An antibody aimed at this site on a DUF424 family protein from the DPANN group faced a mixed chemical problem. Greasy aromatic and aliphatic side chains lay alongside both basic and acidic ones, so a binder had to cover nonpolar surface while accommodating charges of either sign. No experiments were involved here: all structures and binding effects were computational predictions.

The target sequence was: MVAVADKELIGKKFKFRNTDFFVNPRFYKGRSASEKEIIVLLKSAVSMNLVGAKSVACGKSSGAISDENILMISKKVPHAQAIVMQI

The starting antibody Fv was: VH: QVQLVQSGAEVKKPGASVKVSCKASGYTGFIPEMHWVRQAPGQGLEWMGEIITMFNKNNYNEKFKSRVTMTRDTSTSTVYMELSSLRSEDTAVYYCARYGPDQALDLWGQGTTVTVSS VL: DIQMTQSPSSLSASVGDRVTITCRASQGIDDDLAWYQQKPGKAPKLLIYSASKLYTGVPSRFSGSGSGTDFTFTISSLQPEDIATYYCQQREELPFTFGQGTKLEIK

In silico complex, binder last:
Amino acid sequence: MVAVADKELIGKKFKFRNTDFFVNPRFYKGRSASEKEIIVLLKSAVSMNLVGAKSVACGKSSGAISDENILMISKKVPHAQAIVMQI
Amino acid sequence: QVQLVQSGAEVKKPGASVKVSCKASGYTGFIPEMHWVRQAPGQGLEWMGEIITMFNKNNYNEKFKSRVTMTRDTSTSTVYMELSSLRSEDTAVYYCARYGPDQALDLWGQGTTVTVSS
Amino acid sequence: DIQMTQSPSSLSASVGDRVTITCRASQGIDDDLAWYQQKPGKAPKLLIYSASKLYTGVPSRFSGSGSGTDFTFTISSLQPEDIATYYCQQREELPFTFGQGTKLEIK
């Protein structure tokens, strides 16, 4: 599982469908990384969890995420998950 | 091409249960949110509920909350809707639909006719 | 629950006519409204989302407008294949209710 969130979203909560979506620092924590580094990491990932416009864009650039995988948790914040079959 | 393919027509007696499946084909990930909508003969569309896979959360229309259960099997990209304690007024076509990034139901299954008769 | 009221319940129009259908929400829903087309015997299809945005592949004769409580759906020049029932749906709050539908027929 590779978890990536836009830096500015970490620790924020969003109201979504009678629930709170929390960009949990413990789940999305880690070192800052460039877009190029993230794309390379996602190309080899078995599964991923991405929050925010920049993170989801990296998923699209890696080829693992398409529009069908995206759920908008607010009007401006996308969320995507994928399981990549590696045969 | 992504498609939603639903299970076939069902005939049930009052008091029984029905479980309708909805499989995403041509999909390389999993669908993050699926809705169920029904339509009684000659009537309009009625929202039944949703299953949000990303949050492991189901939300049901209160009208159905005591009788409906929505589940998924991530290994087969299939969602299910089960309606129990069926009544004649539950006779309808049942649709699954994807709630996409446009925040609307942008892909629909073909529908499953459920007939409840004595 | 937010109630969605469509007007008219049915209408009959000629090919080439401008057709207008309205949808009123019982409370403000911002632009959180979608329009669907359902042809007889078929599943519904998305036409318009976010009140005014045309879904991909939908002909430009279809349009939507409005925000808040009052919404309008327009077919600028009615075509024979537009025989259908049209539904609005709000997506502002659960449950995501539909309007009762507008049945469109060709004279």

Numbering runs sequentially along each chain, rather than by an antibody scheme. Binder residues are labeled heavy or light, and all others belong to the target.

In the starting model, heavy CDR-H2 lay against a hydrophobic patch that included F16, F21 and L71. Heavy E33 and E50 formed salt bridges with R17, while light D30, D31 and D32 paired with K75. A script chose the swaps, building each candidate on the working design, the best one up to that point.

## Candidate 1: heavy 101

Following a swap of P to I at position 101 in heavy CDR-H3, predicted binding was enhanced. The proline had rested against D67. Isoleucine kept that contact and reached I70, which heavy P32 now met as well. A branched hydrocarbon plausibly covered this nonpolar neighbor better than a compact ring, though removing proline could also have relaxed the loop. This became the working design.

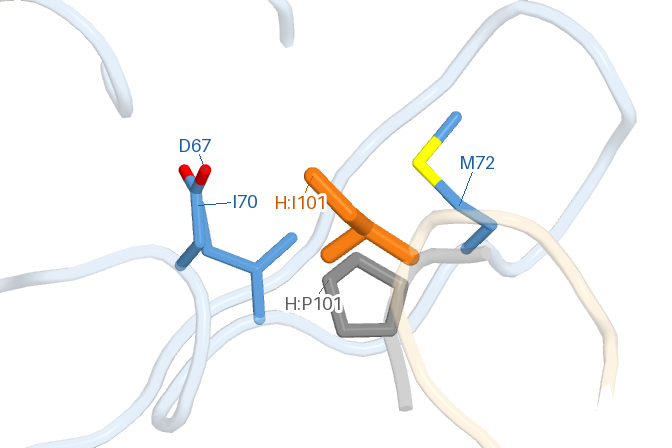
Heavy P to I at position 101 near D67, I70 and M72, with the old side chain gray, the new one orange and target residues blue. The close-ups each come from a single predicted structure, whose polar contacts are dashed; the text follows the consensus of the predictions, so the two can differ.

## Candidate 2: heavy 99 and light 94

Computationally, the binder carrying Y to N at position 99 in heavy CDR-H3 and L to A at position 94 in light CDR-L3 bound far less favorably than the working design. Both original residues had leaned on R17, and the candidate could not be placed reliably on the target. Arginine has a long stem and a flat tip that larger side chains can shelter. Shrinking both neighbors may have removed that support.

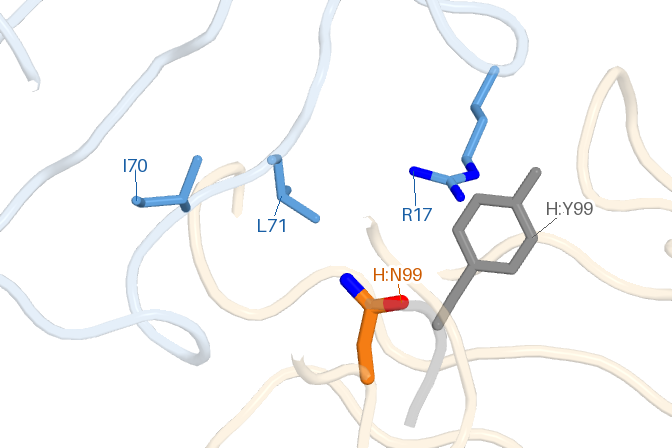
Heavy Y to N at position 99, with R17, I70 and L71.

## Candidate 3: heavy 27 and 32

Two heavy CDR-H1 swaps, Y to M at position 27 and P to Y at position 32, were predicted to underperform the working design by a wide margin. Heavy Y27 had lain against E68 and hydrogen bonded to its backbone, while heavy P32 had fitted against N69, I70 and L71. The new complex was too uncertain to read. Methionine lacks tyrosine's hydroxyl, and a large ring might have crowded the proline's niche, but either swap could have been responsible.

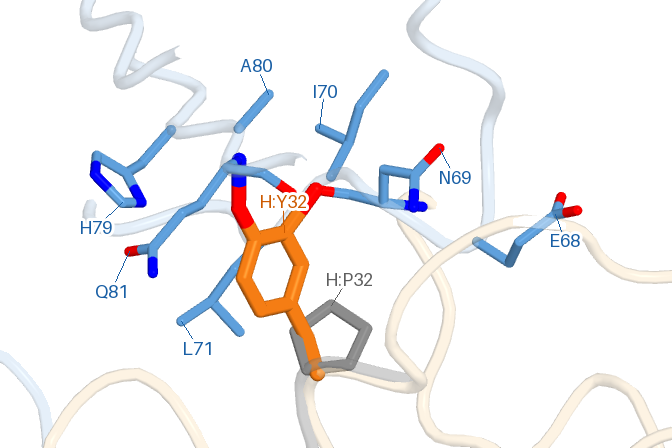
Heavy P to Y at position 32, with target residues including E68, N69, I70 and L71.

## Candidate 4: heavy 32 and 50

With P to K at position 32 and E to W at position 50, both heavy, modeled binding was sharply reduced. No dependable arrangement emerged. The pair put a charge where proline had met I70 and L71, and replaced a CDR-H2 salt bridge partner of R17 with a bulky neutral ring. Either could have been costly.

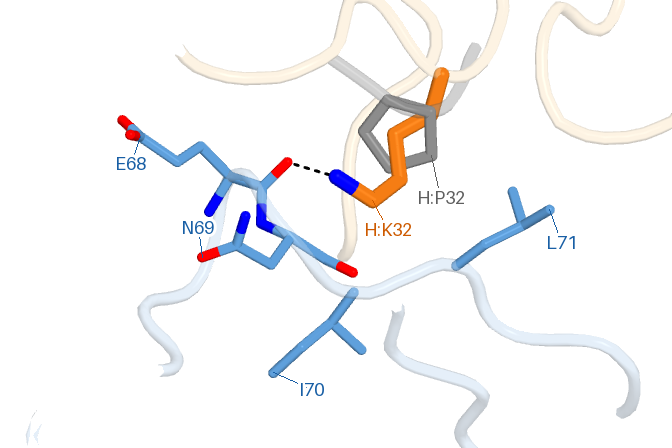
Heavy P to K at position 32, with E68, N69, I70 and L71.

## Candidate 5: light 31

The binder carrying D to K at position 31 in light CDR-L1 compared unfavorably with the working design in the predictions. The aspartate had formed a salt bridge with K75. Although the new binding geometry was uncertain, the likely explanation was simple: an attractive charge pair had become a repulsive one.

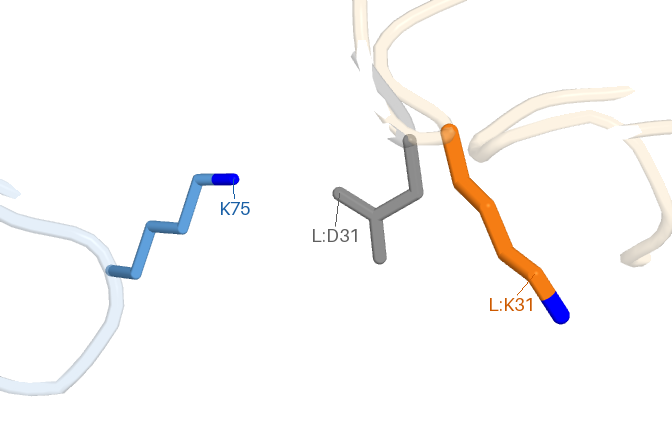
Light D to K at position 31, with K75.

## Candidate 6: heavy 31

Swapping I to F at position 31 in heavy CDR-H1 gave a candidate predicted to outperform the working design. Isoleucine had only grazed E68, whereas phenylalanine settled against it. Glutamate has methylene groups behind its charged tip, and the broader ring probably made better use of that surface. The swap was carried forward.

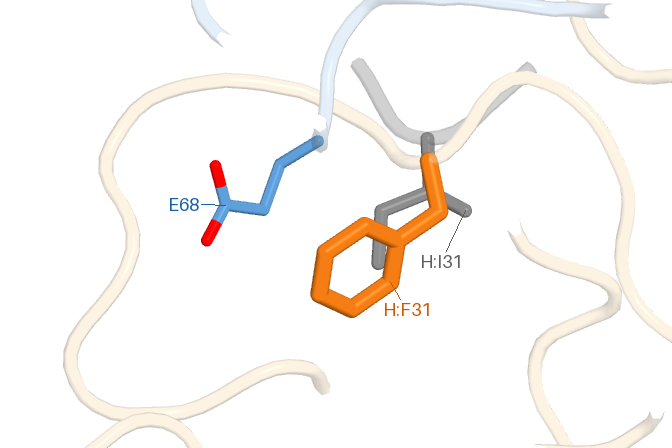
Heavy I to F at position 31, with E68.

## Candidate 7: heavy 55 and 103

After F to L at position 55 and Q to M at position 103, both heavy, computed binding improved. In CDR-H2, leucine kept the phenylalanine's contacts with F16, F21 and L71 but gave up H79. In CDR-H3, methionine retained M72 and extended to S74 and K75.

The surroundings shifted too. Heavy I52 gained L71, heavy I101 lost a contact with M72, light D30 lost its salt bridge to K75, and light R91 came close to that same positive charge. Better nonpolar fit may have outweighed the costs, though neither swap could be credited alone. Both entered the working design.

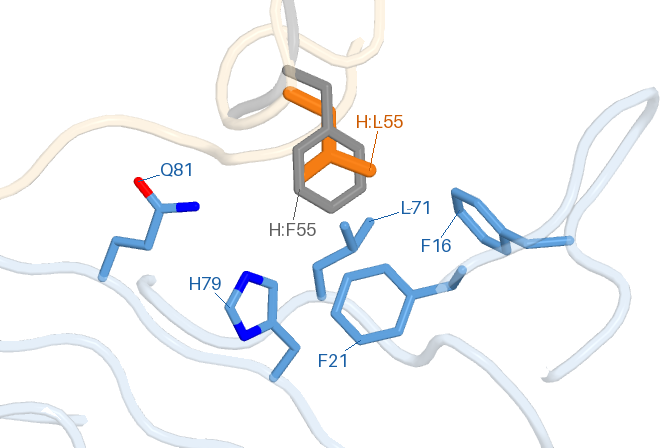
Heavy F to L at position 55, with F16, F21, L71, H79 and Q81.

## Candidate 8: heavy 99 and light 92

In the calculations, the binder with heavy Y to R at position 99 and light E to Y at position 92 bound much less favorably than the working design. Heavy Y99 had by now only brushed R17, and light E92, in CDR-L3, had made no lasting target contact. The candidate yielded no trustworthy complex. Adding a cation and removing an anion may have suited this basic part of the site poorly.

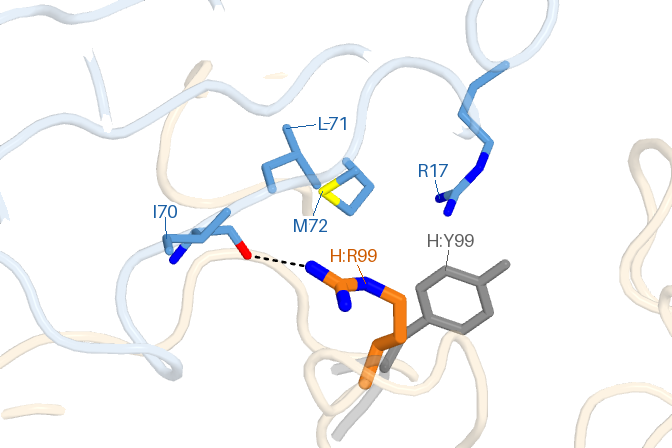
Heavy Y to R at position 99, with R17, I70, L71 and M72.

## Candidate 9: heavy 33 and 99

The heavy pair E to G at position 33 and Y to R at position 99 fell far short of the working design in predicted binding. Heavy E33, in CDR-H1, had both paired with R17 and touched L71, and glycine has no side chain for either job. The placement was unreliable, but losing an acid while adding a base beside R17 offered a plausible cause.

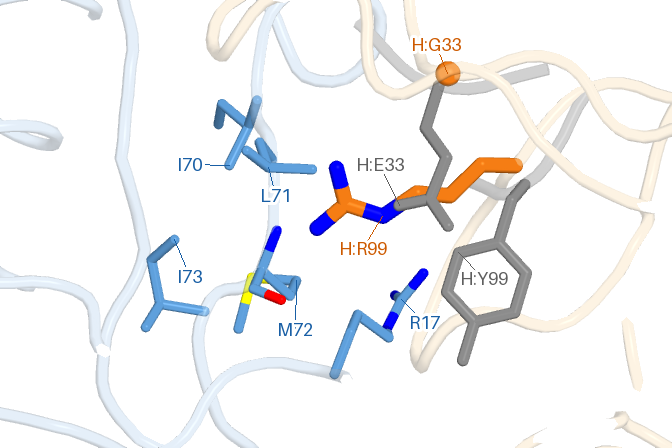
Heavy Y to R at position 99 and E to G at position 33, laid onto the earlier design's pose, with R17, I70, L71, M72 and I73.

## Candidate 10: heavy 57 and 102

Following K to M at position 57 and D to I at position 102, both heavy, binding was predicted to strengthen. The CDR-H2 lysine had touched T19. Methionine, similarly long but uncharged, kept T19 and added F16, while heavy E50 and I52 gained packing against R17. Position 102, in CDR-H3, had no persistent target contact before or after. Extending the hydrophobic patch was an appealing explanation, but an indirect effect from 102 remained possible. Both swaps were kept.

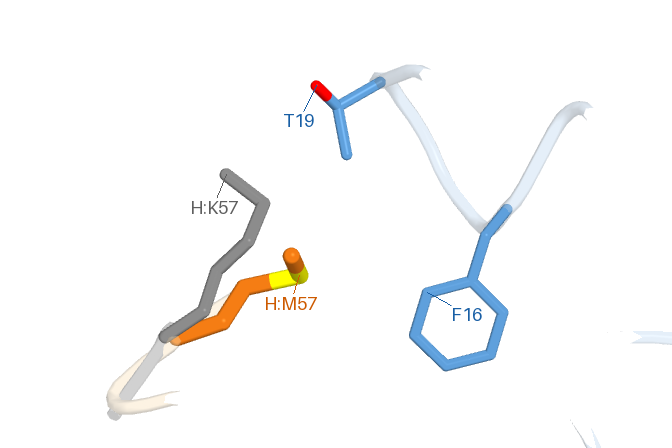
Heavy K to M at position 57, with F16 and T19.

## Candidate 11: light 93

Computationally, the binder carrying E to D at position 93 in light CDR-L3 bound comparably to the working design. The glutamate had no regular partner on the target, while the aspartate formed a salt bridge with K15. Pairing charges costs them some hydration, which may explain why the new contact brought no clear gain. The swap was not kept.

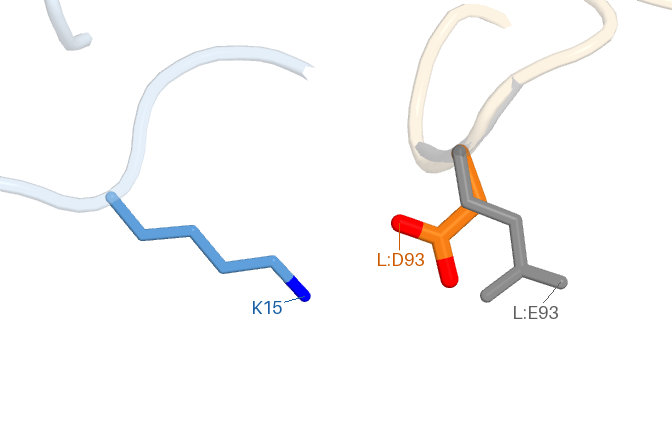
Light E to D at position 93, with K15.

## Candidate 12: heavy 99

On its own, heavy Y to R at position 99 underperformed the working design in the predictions. Where tyrosine had skimmed R17, arginine set a positive charge beside it. Light R91 also ended up near R17 instead of K75. Heavy R99 did hydrogen bond to the backbone of M72, but that apparently failed to offset the crowding of like charges.

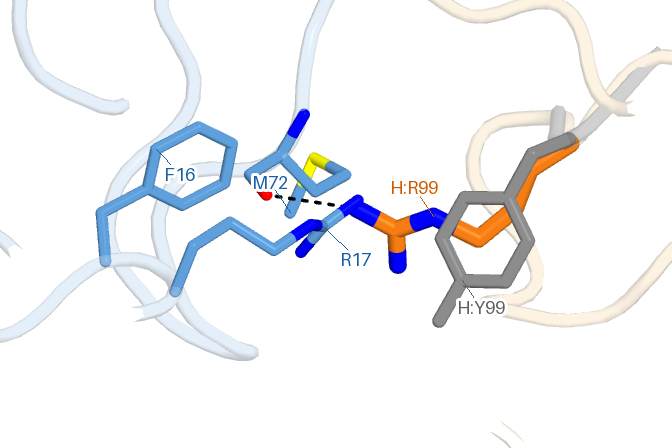
Heavy Y to R at position 99, with F16, R17 and M72.

## Candidate 13: heavy 101 and 103

Restoring two original heavy residues, with I to P at position 101 and M to Q at position 103, reduced predicted binding. Isoleucine had been sitting against D67, I70 and M72, which proline scarcely reached. Glutamine kept M72 but lost methionine's contact with K75. Light R91 no longer approached K75, yet any relief seemed insufficient. The result supported nonpolar packing by CDR-H3 without separating the two positions.

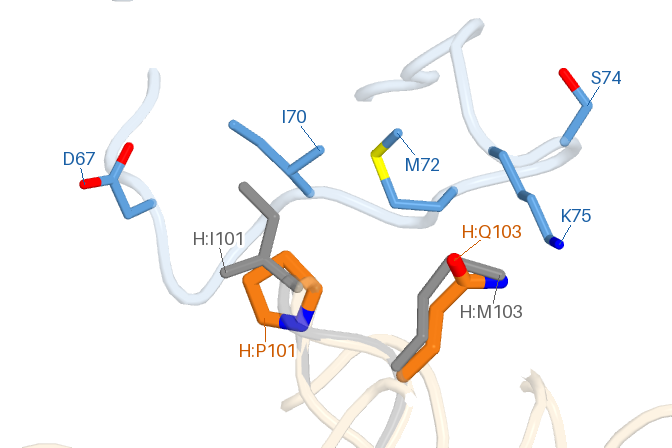
Heavy I to P at position 101 and M to Q at position 103, with D67, I70, M72, S74 and K75.

## Candidate 14: heavy 33 and 50

The binder with heavy E to I at position 33 and E to S at position 50 was computed to bind far less favorably than the working design. Both glutamates had formed salt bridges with R17, and without them the model found no convincing placement. The remaining neighbors could still offer R17 packing, but probably could not replace that charge compensation.

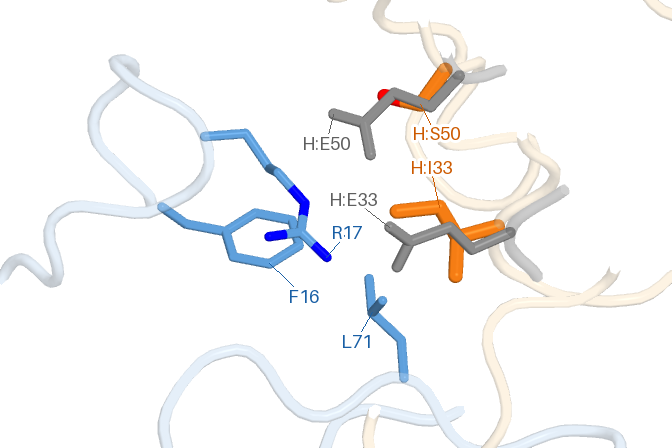
Heavy E to I at position 33 and E to S at position 50, with F16, R17 and L71.

## Candidate 15: light 92

Light E to Y at position 92, tried alone, roughly matched the working design in predicted binding. Neither side chain engaged the target consistently, and the swap was left out. This pointed to heavy R99 as the likelier liability in candidate 8, although that pair fared worse than either single swap and was built on an earlier design.

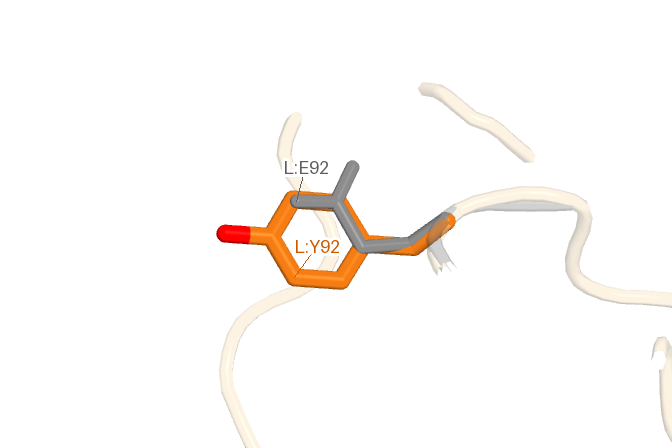
Light E to Y at position 92, with no target residue close enough to draw.

## Candidate 16: light 91

Following R to S at position 91 in light CDR-L3, predicted binding was essentially unaltered. The arginine had sat near K75, while serine stayed clear of the target. Heavy I52 also lost its contact with R17. The repulsion may have been mild, or its relief offset by lost packing. The working design stayed as it was.

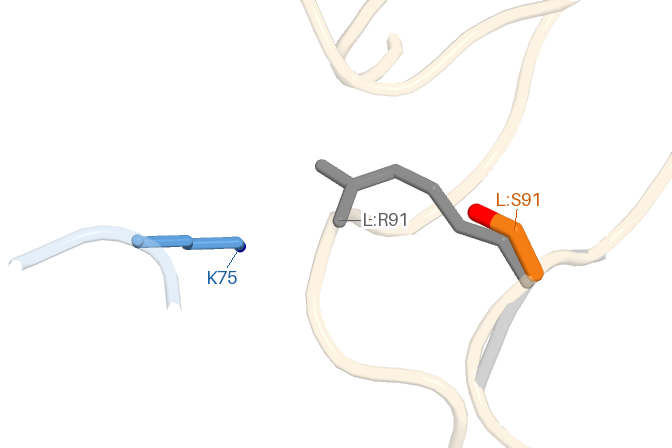
Light R to S at position 91, with K75.

## The final design

Candidate 10 was the best overall, with a confidently modeled interface and far better predicted binding than the start. It carried heavy F31, L55, M57, I101, I102 and M103, and an unchanged light chain.

Its sequence was: VH: QVQLVQSGAEVKKPGASVKVSCKASGYTGFFPEMHWVRQAPGQGLEWMGEIITMLNMNNYNEKFKSRVTMTRDTSTSTVYMELSSLRSEDTAVYYCARYGIIMALDLWGQGTTVTVSS VL: DIQMTQSPSSLSASVGDRVTITCRASQGIDDDLAWYQQKPGKAPKLLIYSASKLYTGVPSRFSGSGSGTDFTFTISSLQPEDIATYYCQQREELPFTFGQGTKLEIK

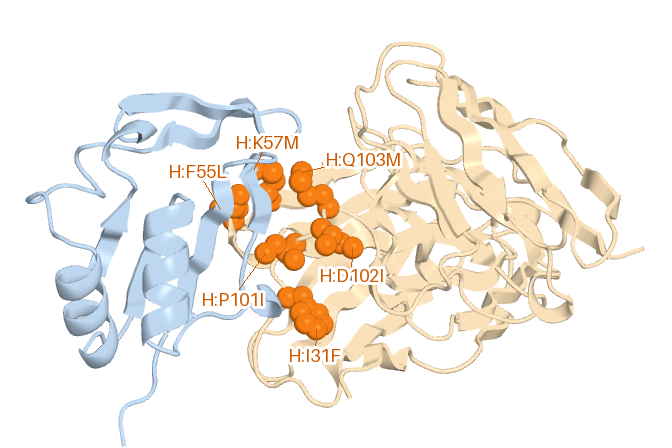
The whole final complex, with the target pale blue, the binder pale orange and side chains that differ from the start as orange spheres.

## What this target wants

The predictions favored acidic partners for the target's central basic residues: heavy E33 and E50 for R17, and light D31 and D32 for K75. Light L94 and F96 gave R17 nonpolar cover.

Around those charges, they favored hydrophobic packing. Aliphatic heavy I52, M54, L55 and M57 covered the region around F16, F21 and L71, while heavy I101 and M103 met I70 and M72. Aromatic heavy Y27 and F31 lay against E68, with compact heavy P32 against N69, I70 and L71. Of the gains, only heavy I101 and F31 were isolated by single swaps.

The predictions argued against removing the acids around R17 or placing a positive charge at heavy 99 or light 31. Large replacements at heavy 32, and shrinking heavy 99 and light 94, also fared poorly, though only tested in pairs. The single swaps at light 91, 92 and 93 made little predicted difference, even when they added a salt bridge or removed a nearby like charge.